# Minibinder mutations against a Staphylococcus VRR-NUC domain protein

A phenylalanine on one of the target's strands lies where the binder's two contacting helices meet the surface. The target is a VRR-NUC domain-containing protein from Staphylococcus, and the binder is a 92-residue minibinder. Every structure and binding outcome here is computed, and none is measured.

Target sequence: MASESKTITKIDKNLKKDGRFYTNIHGSGMANKNGVFDYVTLDANGLFLGIEAKSSRGKVYPNQLRRCREIIEKGGRAVIAYPEAFDISAIDSHKVPKYNYIDEDTKLPKETLEIVLKGGETYGE

Starting binder: MIKYQIPFRVKYAKYVLKESELKDDPEFVAAVKEALEILEEAEKKGDFKKAVKELKKLMKKYPDIFKEVAKRKGTPESKFKIQLEFIIKQLE

Here is the predicted structure of the unmutated complex.
Amino acid sequence: MASESKTITKIDKNLKKDGRFYTNIHGSGMANKNGVFDYVTLDANGLFLGIEAKSSRGKVYPNQLRRCREIIEKGGRAVIAYPEAFDISAIDSHKVPKYNYIDEDTKLPKETLEIVLKGGETYGE
Amino acid sequence: MIKYQIPFRVKYAKYVLKESELKDDPEFVAAVKEALEILEEAEKKGDFKKAVKELKKLMKKYPDIFKEVAKRKGTPESKFKIQLEFIIKQLE
């Protein structure tokens, strides 16, 4: 059973091996800002990429999905990462499984996946 | 979300000044330093509308360098240009 710290170690190793500029927000002073990702970086094309790290059994919570929605609405990308497979190349190539955001529905597979917005209009109140 | 996106871009501008193959090109350095100043002011004062306006002017002020940067796909400098465009769209 893999802890969240194992996922964080895998993300750090993968991003460093790639030579990717990134900021680890996990445990930083910015961690006091509810709703931030564990990592912020850029994809291969320079789009803003947020990465939320989970333990192997880690649940995704509604505020975390809201965070993903917010960045995607502005043209960024959001990935939820589990310990089994984090690969920034797969993210760059859009080869990570995609999950359509549905109004705070947290029933997600516990695997590394990219959150996407179906239809593009997801916050009209 | 904008609060941490601006600090990330400030750090990225500093990274670009250090790591870009264009780091010794005076026009490139001037363009990135000007962008950095705009982003730092926005971070400090929270006037993002002004930042957007100034970033748009910056990209028109240095058209040749941003054209050259756009050709260098996958580099820190090309990604920096895309990040400026991203924040302009985000705050518009």
């Amino acid at each position: 059973m893999a802890s969240e710290s194992k996922t964080i170690t895998k993300i750090d190793k993968n991003l460093k091996k790639d030579g990717r500029f990134y900021t680890n927000i996990h445990g930083s002073g910015m961690a006091n800002k509810n709703g931030v990702f564990d990592y912020v970086t850029l994809d291969a094309n320079g789009l803003f990429l947020g990465i939320e790290a989970k333990s192997s059994r880690g649940k995704v919570y509604p505020n975390q999905l809201r965070r993903c929605r917010e960045i995607i609405e502005k043209g960024g990308r959001a990935v939820i990462a589990y310990p089994e497979a984090f690969d920034i190349s797969a993210i760059d190539s859009h080869k990570v499984p995609k999950y359509n955001y549905i109004d705070e529905d947290t029933k997600l597979p516990k695997e590394t996946l990219e959150i996407v917005l179906k239809g593009g209009e997801t916050y009209g109140e | 979300m904008i609060k941490y996106q601006i600090p990330f871009r400030v750090k990225y501008a500093k990274y670009v000044l250090k790591e870009s193959e264009l780091k010794d090109d005076p026009e490139f350095v001037a363009a990135v330093k000007e962008a950095l100043e705009i982003l730092e002011e926005a971070e400090k004062k929270g006037d993002f509308k002004k930042a957007v306006k100034e970033l748009k002017k910056l990209m028109k002020k240095y058209p040749d360098i941003f054209k050259e940067v756009a050709k260098r796909k996958g580099t820190p400098e090309s990604k920096f240009k895309i990040q400026l465009e991203f924040i302009i769209k985000q705050l518009e």

That phenylalanine is F48. Binder helix 1 reaches it along with target F21, V40 and L42, while helix 5 runs from target G46 across F48 to K74–G76. Each mutant is built on and compared with the current lead, initially the starting binder.

## 1. Y15I

When you put Y15I into the binder, predicted affinity falls sharply. Y15, on helix 1, lies against target F21, and the mutant has no reliable bound structure. Branched isoleucine probably cannot reproduce the ring's reach and flat face.

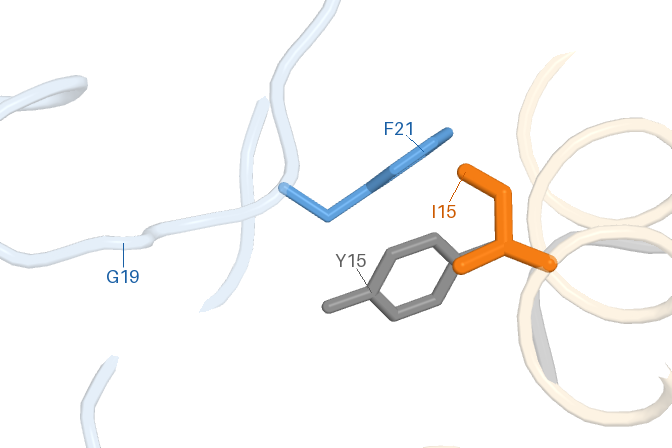
Y15I overlaid on the earlier pose near target G19 and F21, with the old side chain gray, the new one orange and target residues blue. Here and below, any dashes link polar atoms that lie close in one sampled model; the text goes by what most predictions agree on, which may be fewer bonds.

## 2. Y12H

Once Y12H is introduced, the modelled interaction weakens greatly. Y12, a turn earlier on helix 1, contacts target F21 and L42. Histidine yields no dependable pose, perhaps because its smaller, more polar ring suits these hydrophobic neighbors poorly.

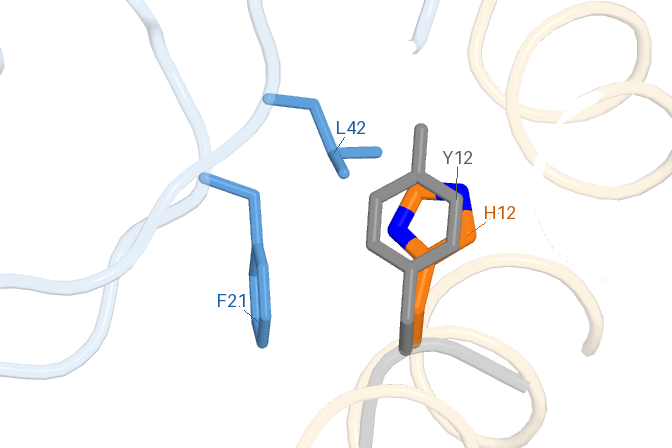
Y12H overlaid on the earlier pose near target F21 and L42.

## 3. K79Y

All told, K79Y is predicted to bind far more weakly. K79, on helix 5, rests against target L42 and G46. The mutant cannot be placed with confidence; a rigid ring may not fit where a flexible lysine does.

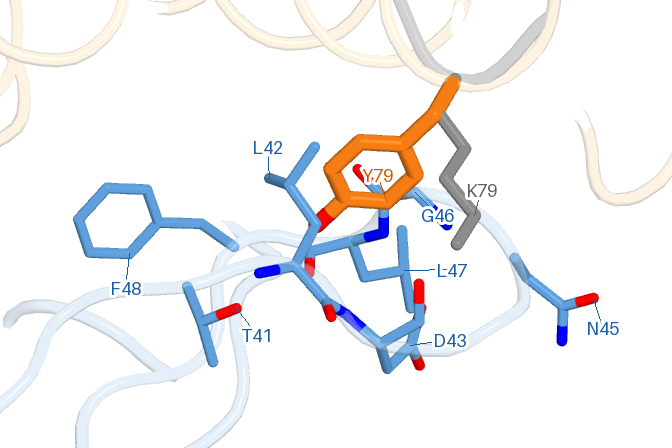
K79Y overlaid on the earlier pose near target T41–D43 and N45–F48.

## 4. F86I

When F86I enters the current lead, predicted binding declines steeply. F86, on helix 5, bridges target F48 and K74–G76, and no trustworthy complex emerges without it. Glycines leave backbone exposed, which a ring likely covers better than isoleucine.

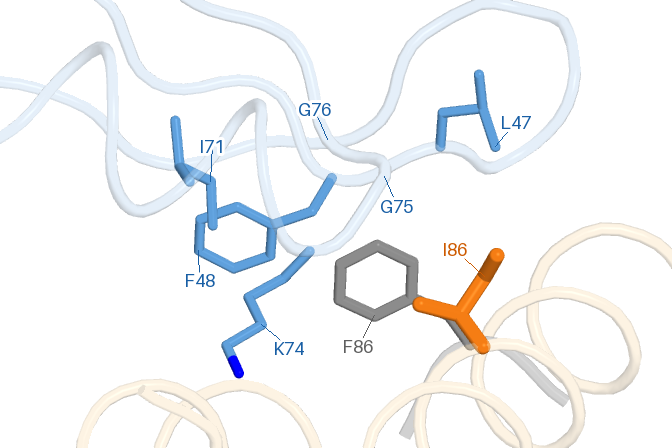
F86I overlaid on the earlier pose near target L47, F48, I71 and K74–G76.

## 5. Y12N

With Y12N, the binder is expected to hold the target much more loosely. The pose again becomes uncertain. Asparagine, like histidine, is smaller and more polar than tyrosine, suggesting that target F21 and L42 need a broad nonpolar partner.

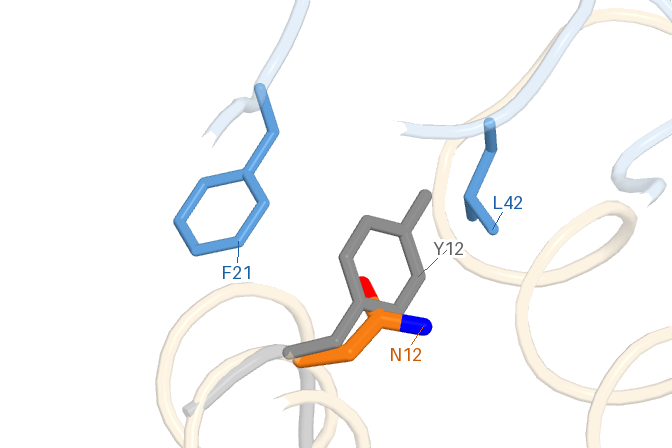
Y12N overlaid on the earlier pose near target F21 and L42.

## 6. K3E + I82V + K89R

The K3E + I82V + K89R mutant is predicted to bind better, and becomes the current lead. On helix 5, V82 keeps isoleucine's contact with target G46 and adds L47. R89 donates a hydrogen bond to the target's K74 backbone, whereas lysine had no stable partner. Position 3, on helix 1, makes no lasting contact either way. The new contacts plausibly help, but no mutation can be credited separately.

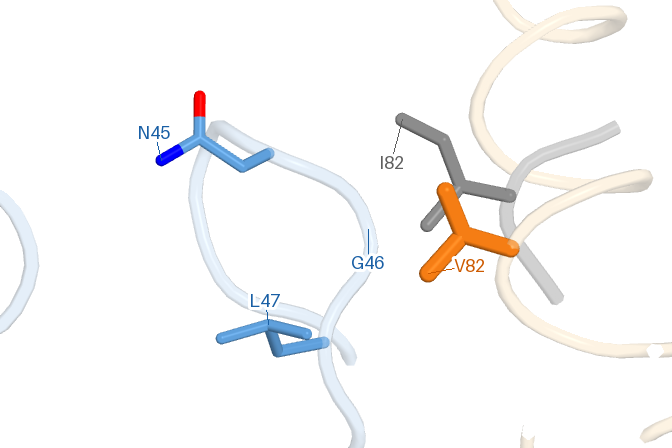
I82V beside target N45, G46 and L47.

## 7. Y12F

Putting Y12F into the binder raises predicted affinity, and it is carried forward. F12 touches target F21 and L42, as tyrosine did. Elsewhere, binder F8 and R9 gain contact with target F48, and Q83 regains its starting hydrogen bond to the target's G46 backbone. Together with histidine and asparagine, this suggests that the hydrophobic ring matters and the hydroxyl is dispensable.

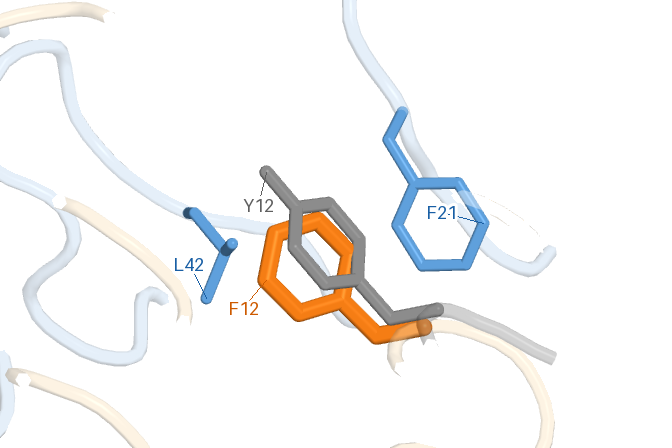
Y12F beside target F21 and L42.

## 8. E43D

Once E43D is introduced, the computed interaction weakens severely. Binder E43 sits on helix 2 with no persistent target contact, yet the mutant has no reliable pose. Contacts do not explain this; aspartate's lower helix propensity might unsettle the fold.

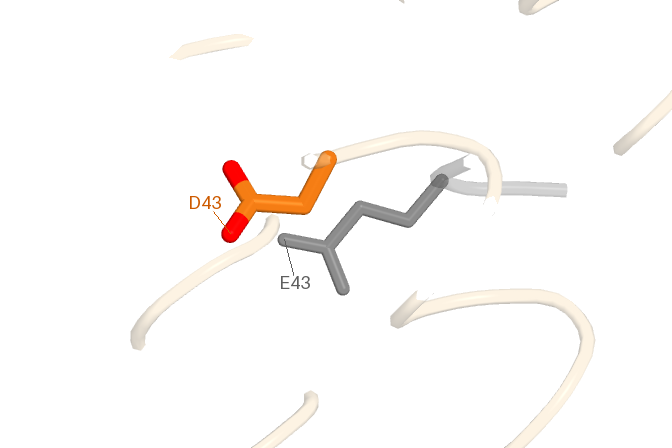
E43D, with no target residue close enough to draw.

## 9. E85K

Overall, E85K is predicted to bind more weakly. Neither side chain at this helix 5 position engages the target consistently, and binder F8 even gains target T23. The contacts leave the decline unexplained, though the charge reversal could matter.

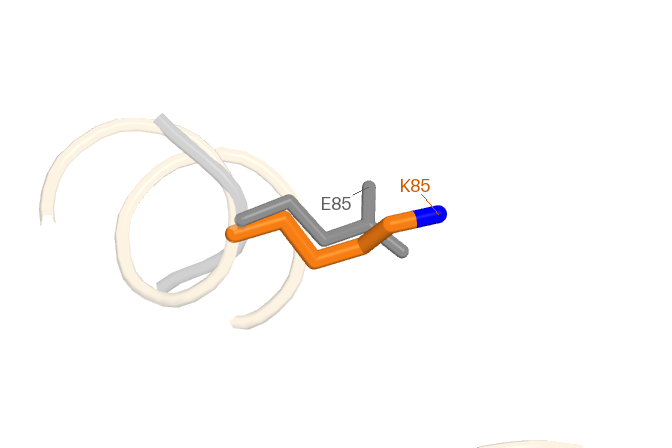
E85K, with no target residue near enough to show.

## 10. M1A + Q5G + F8M

With M1A + Q5G + F8M in the current lead, modelled binding declines drastically. Beforehand, the binder's terminal M1 touches target R67, Q5 meets F48, and F8 spans F21, V40–L42 and F48. No convincing pose remains. Lost side-chain surface and a helix-loosening glycine could both contribute.

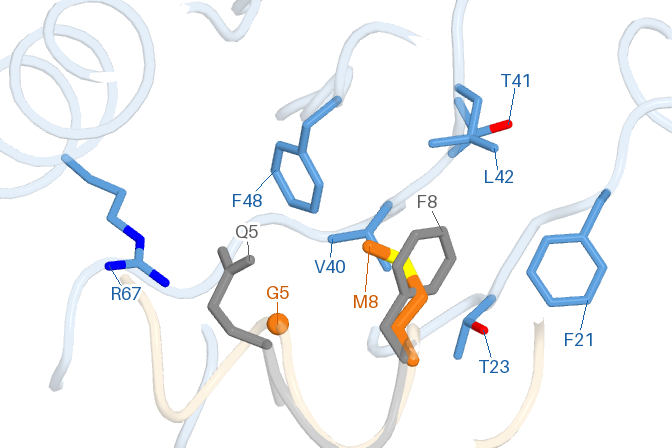
F8M and Q5G overlaid on the earlier pose near target F21, T23, V40–L42, F48 and R67.

## 11. Q90M

As for Q90M, the binder is expected to grip more tightly, and this mutant becomes the current lead. Q90, late in helix 5, only grazes target I71 and K74, while methionine settles against both. Its nonpolar chain likely suits the isoleucine and the lysine's hydrocarbon stem. Binder Y4 also gains target F48 and F8 gains T23, although M1 loses R67.

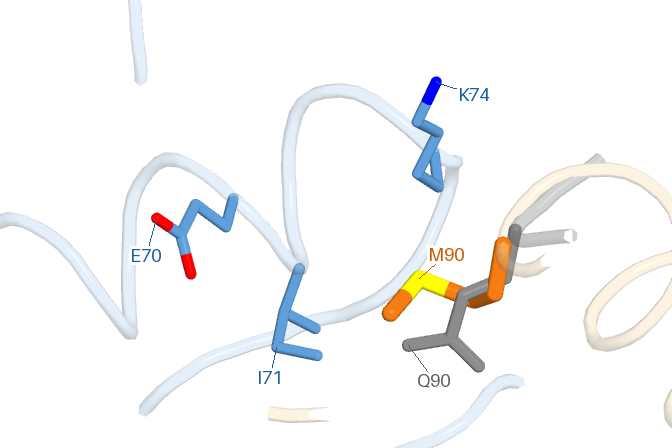
Q90M beside target E70, I71 and K74.

## 12. F8V + Y15F + K79Q

The F8V + Y15F + K79Q mutant is predicted to bind far worse. In the lead, F8 covers target F21, T23, V40–L42 and F48; Y15 meets F21; and K79 touches L42, A44 and G46. The mutant's placement is uncertain. Valine may leave a gap, but the other mutations cannot be cleared.

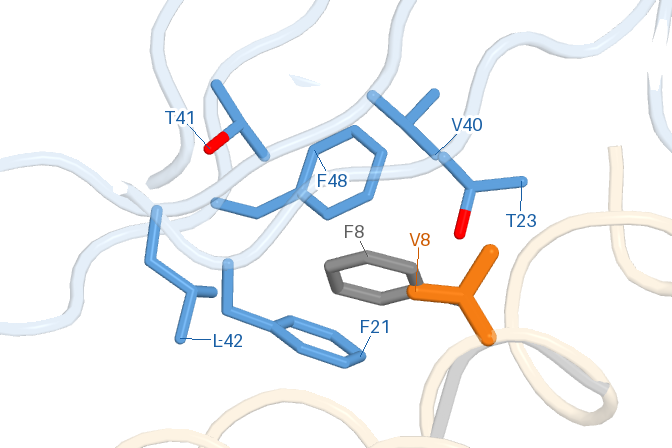
F8V overlaid on the earlier pose near target F21, T23, V40–L42 and F48.

## 13. Q83H

When you put Q83H into the binder, predicted affinity drops steeply. On helix 5, histidine keeps glutamine's contact with target L42 but loses the hydrogen bond to the G46 backbone, perhaps because its ring cannot adopt the same geometry. Binder Y4 also leaves target I25 and V40, and F8 trades T23 for Y22.

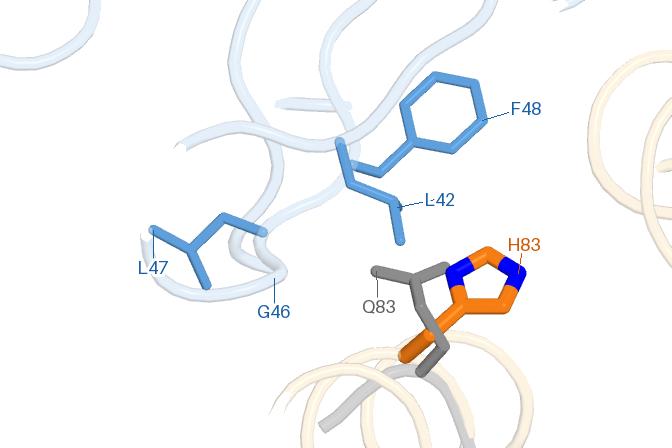
Q83H beside target L42 and G46–F48.

## 14. F8L

Once F8L is introduced, the modelled interaction becomes much weaker. Leucine retains target V40–L42 and adds Y22, but loses F21, T23 and F48. Binder Y4 and K79 also shed contacts, while M1 gains some. Hydrophobicity alone seems insufficient: the ring apparently spans a patch too wide for leucine.

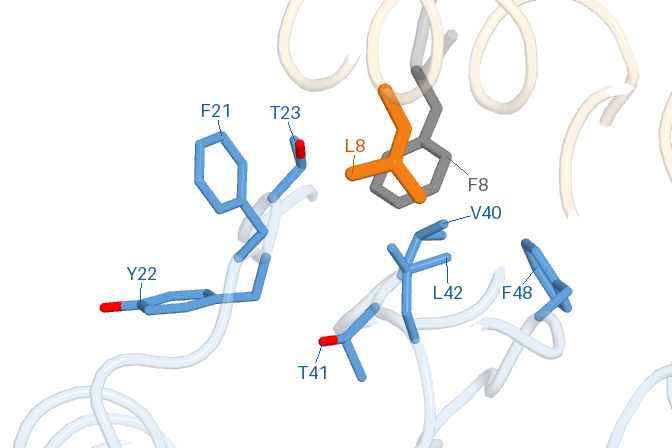
F8L beside target F21–T23, V40–L42 and F48.

## 15. Q5V + T75S + Q83H

All told, Q5V + T75S + Q83H is expected to bind far more weakly. V5 loses target F48, and H83 again lacks the G46 hydrogen bond. Binder loop position 75 has no regular target contact before or after. Binder K79 leaves target L42 and nears the like-charged R20. Q83H is costly alone, so the others' effects remain unknown.

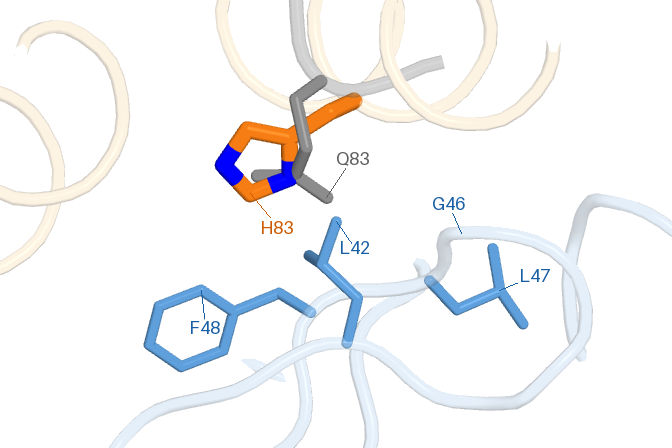
The Q83H mutation of this mutant beside target L42 and G46–F48.

## 16. E3S + R9F + F86I

When E3S + R9F + F86I enters the current lead, predicted binding declines sharply. Position 3 still skims target M30, and F9 loses arginine's faint contact with F48. I86 keeps target F48 and adds L47 but gives up I71 and K74–G76, and R89's hydrogen bond disappears. F86I could account for much of this, given its earlier result alone.

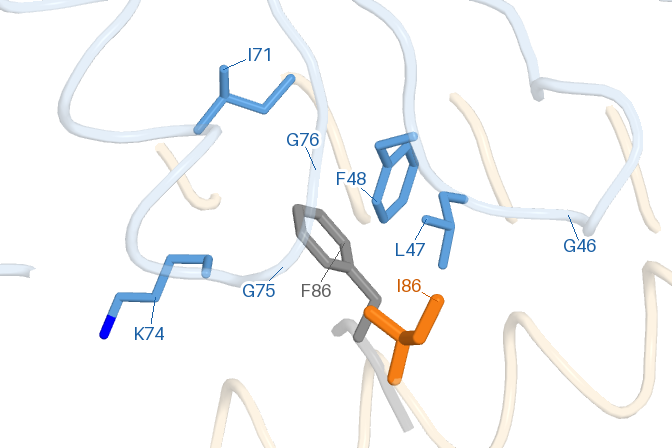
F86I beside target G46–F48, I71 and K74–G76.

## 17. F86E

With F86E, the binder is predicted to hold on much more loosely. The ring's contacts with target F48, I71 and K74–G76 give way to an uncertain pose. Glutamate lacks that flat surface, and burying its charge is probably costly despite the nearby lysine.

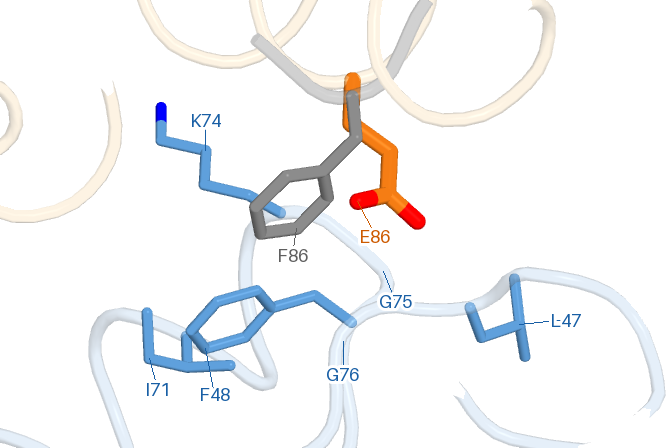
F86E overlaid on the earlier pose near target L47, F48, I71 and K74–G76.

## 18. E3D

The E3D mutant is expected to bind about the same, and the lead stays unchanged. Both acidic side chains merely brush target M30, which fits a peripheral position.

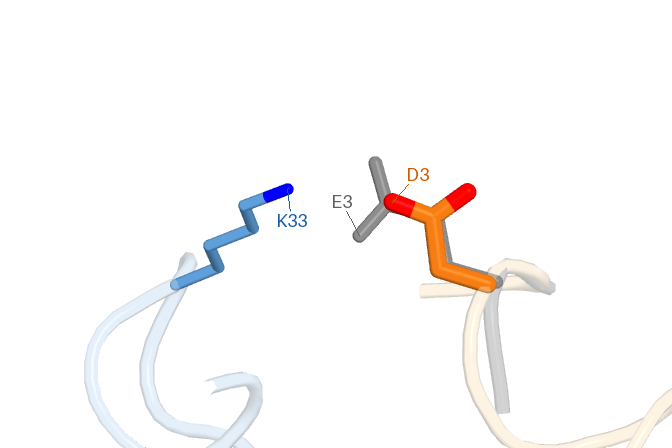
E3D near target K33.

## The resulting design

The best design is mutant 11, carrying K3E + Y12F + I82V + K89R + Q90M. Its modelled interface is confident, and its predicted binding is far better than the starting binder's.

Final binder: MIEYQIPFRVKFAKYVLKESELKDDPEFVAAVKEALEILEEAEKKGDFKKAVKELKKLMKKYPDIFKEVAKRKGTPESKFKVQLEFIIRMLE

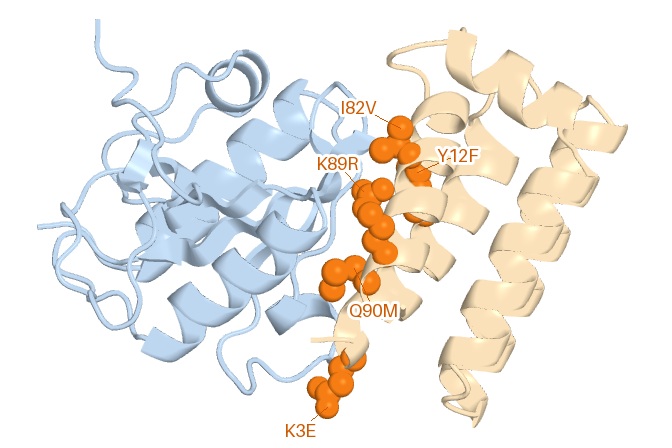
The final complex, with the target pale blue, the binder pale orange and side chains that differ from the start as orange spheres.

## What this target wants

On helix 1, the predictions favor aromatic rings: F8 across target F21, V40–L42 and F48, F12 against F21 and L42, and Y15 on F21. Binder Y4 and Q5 add further cover over target F48.

On helix 5, they favor F86 between target F48 and K74–G76, methionine at 90 against I71 and K74, and glutamine at 83 to hydrogen-bond with the G46 backbone. Lysine at 79 is preferred to tyrosine. V82 and R89 make plausible contacts, but are supported only jointly with E3.

The predictions argue against aliphatic replacements for the rings at 8, 15 and 86, smaller polar residues at 12, an acid at 86 and histidine at 83. Positions away from the target also deserve care, since binder E43D and E85K both lower predicted binding.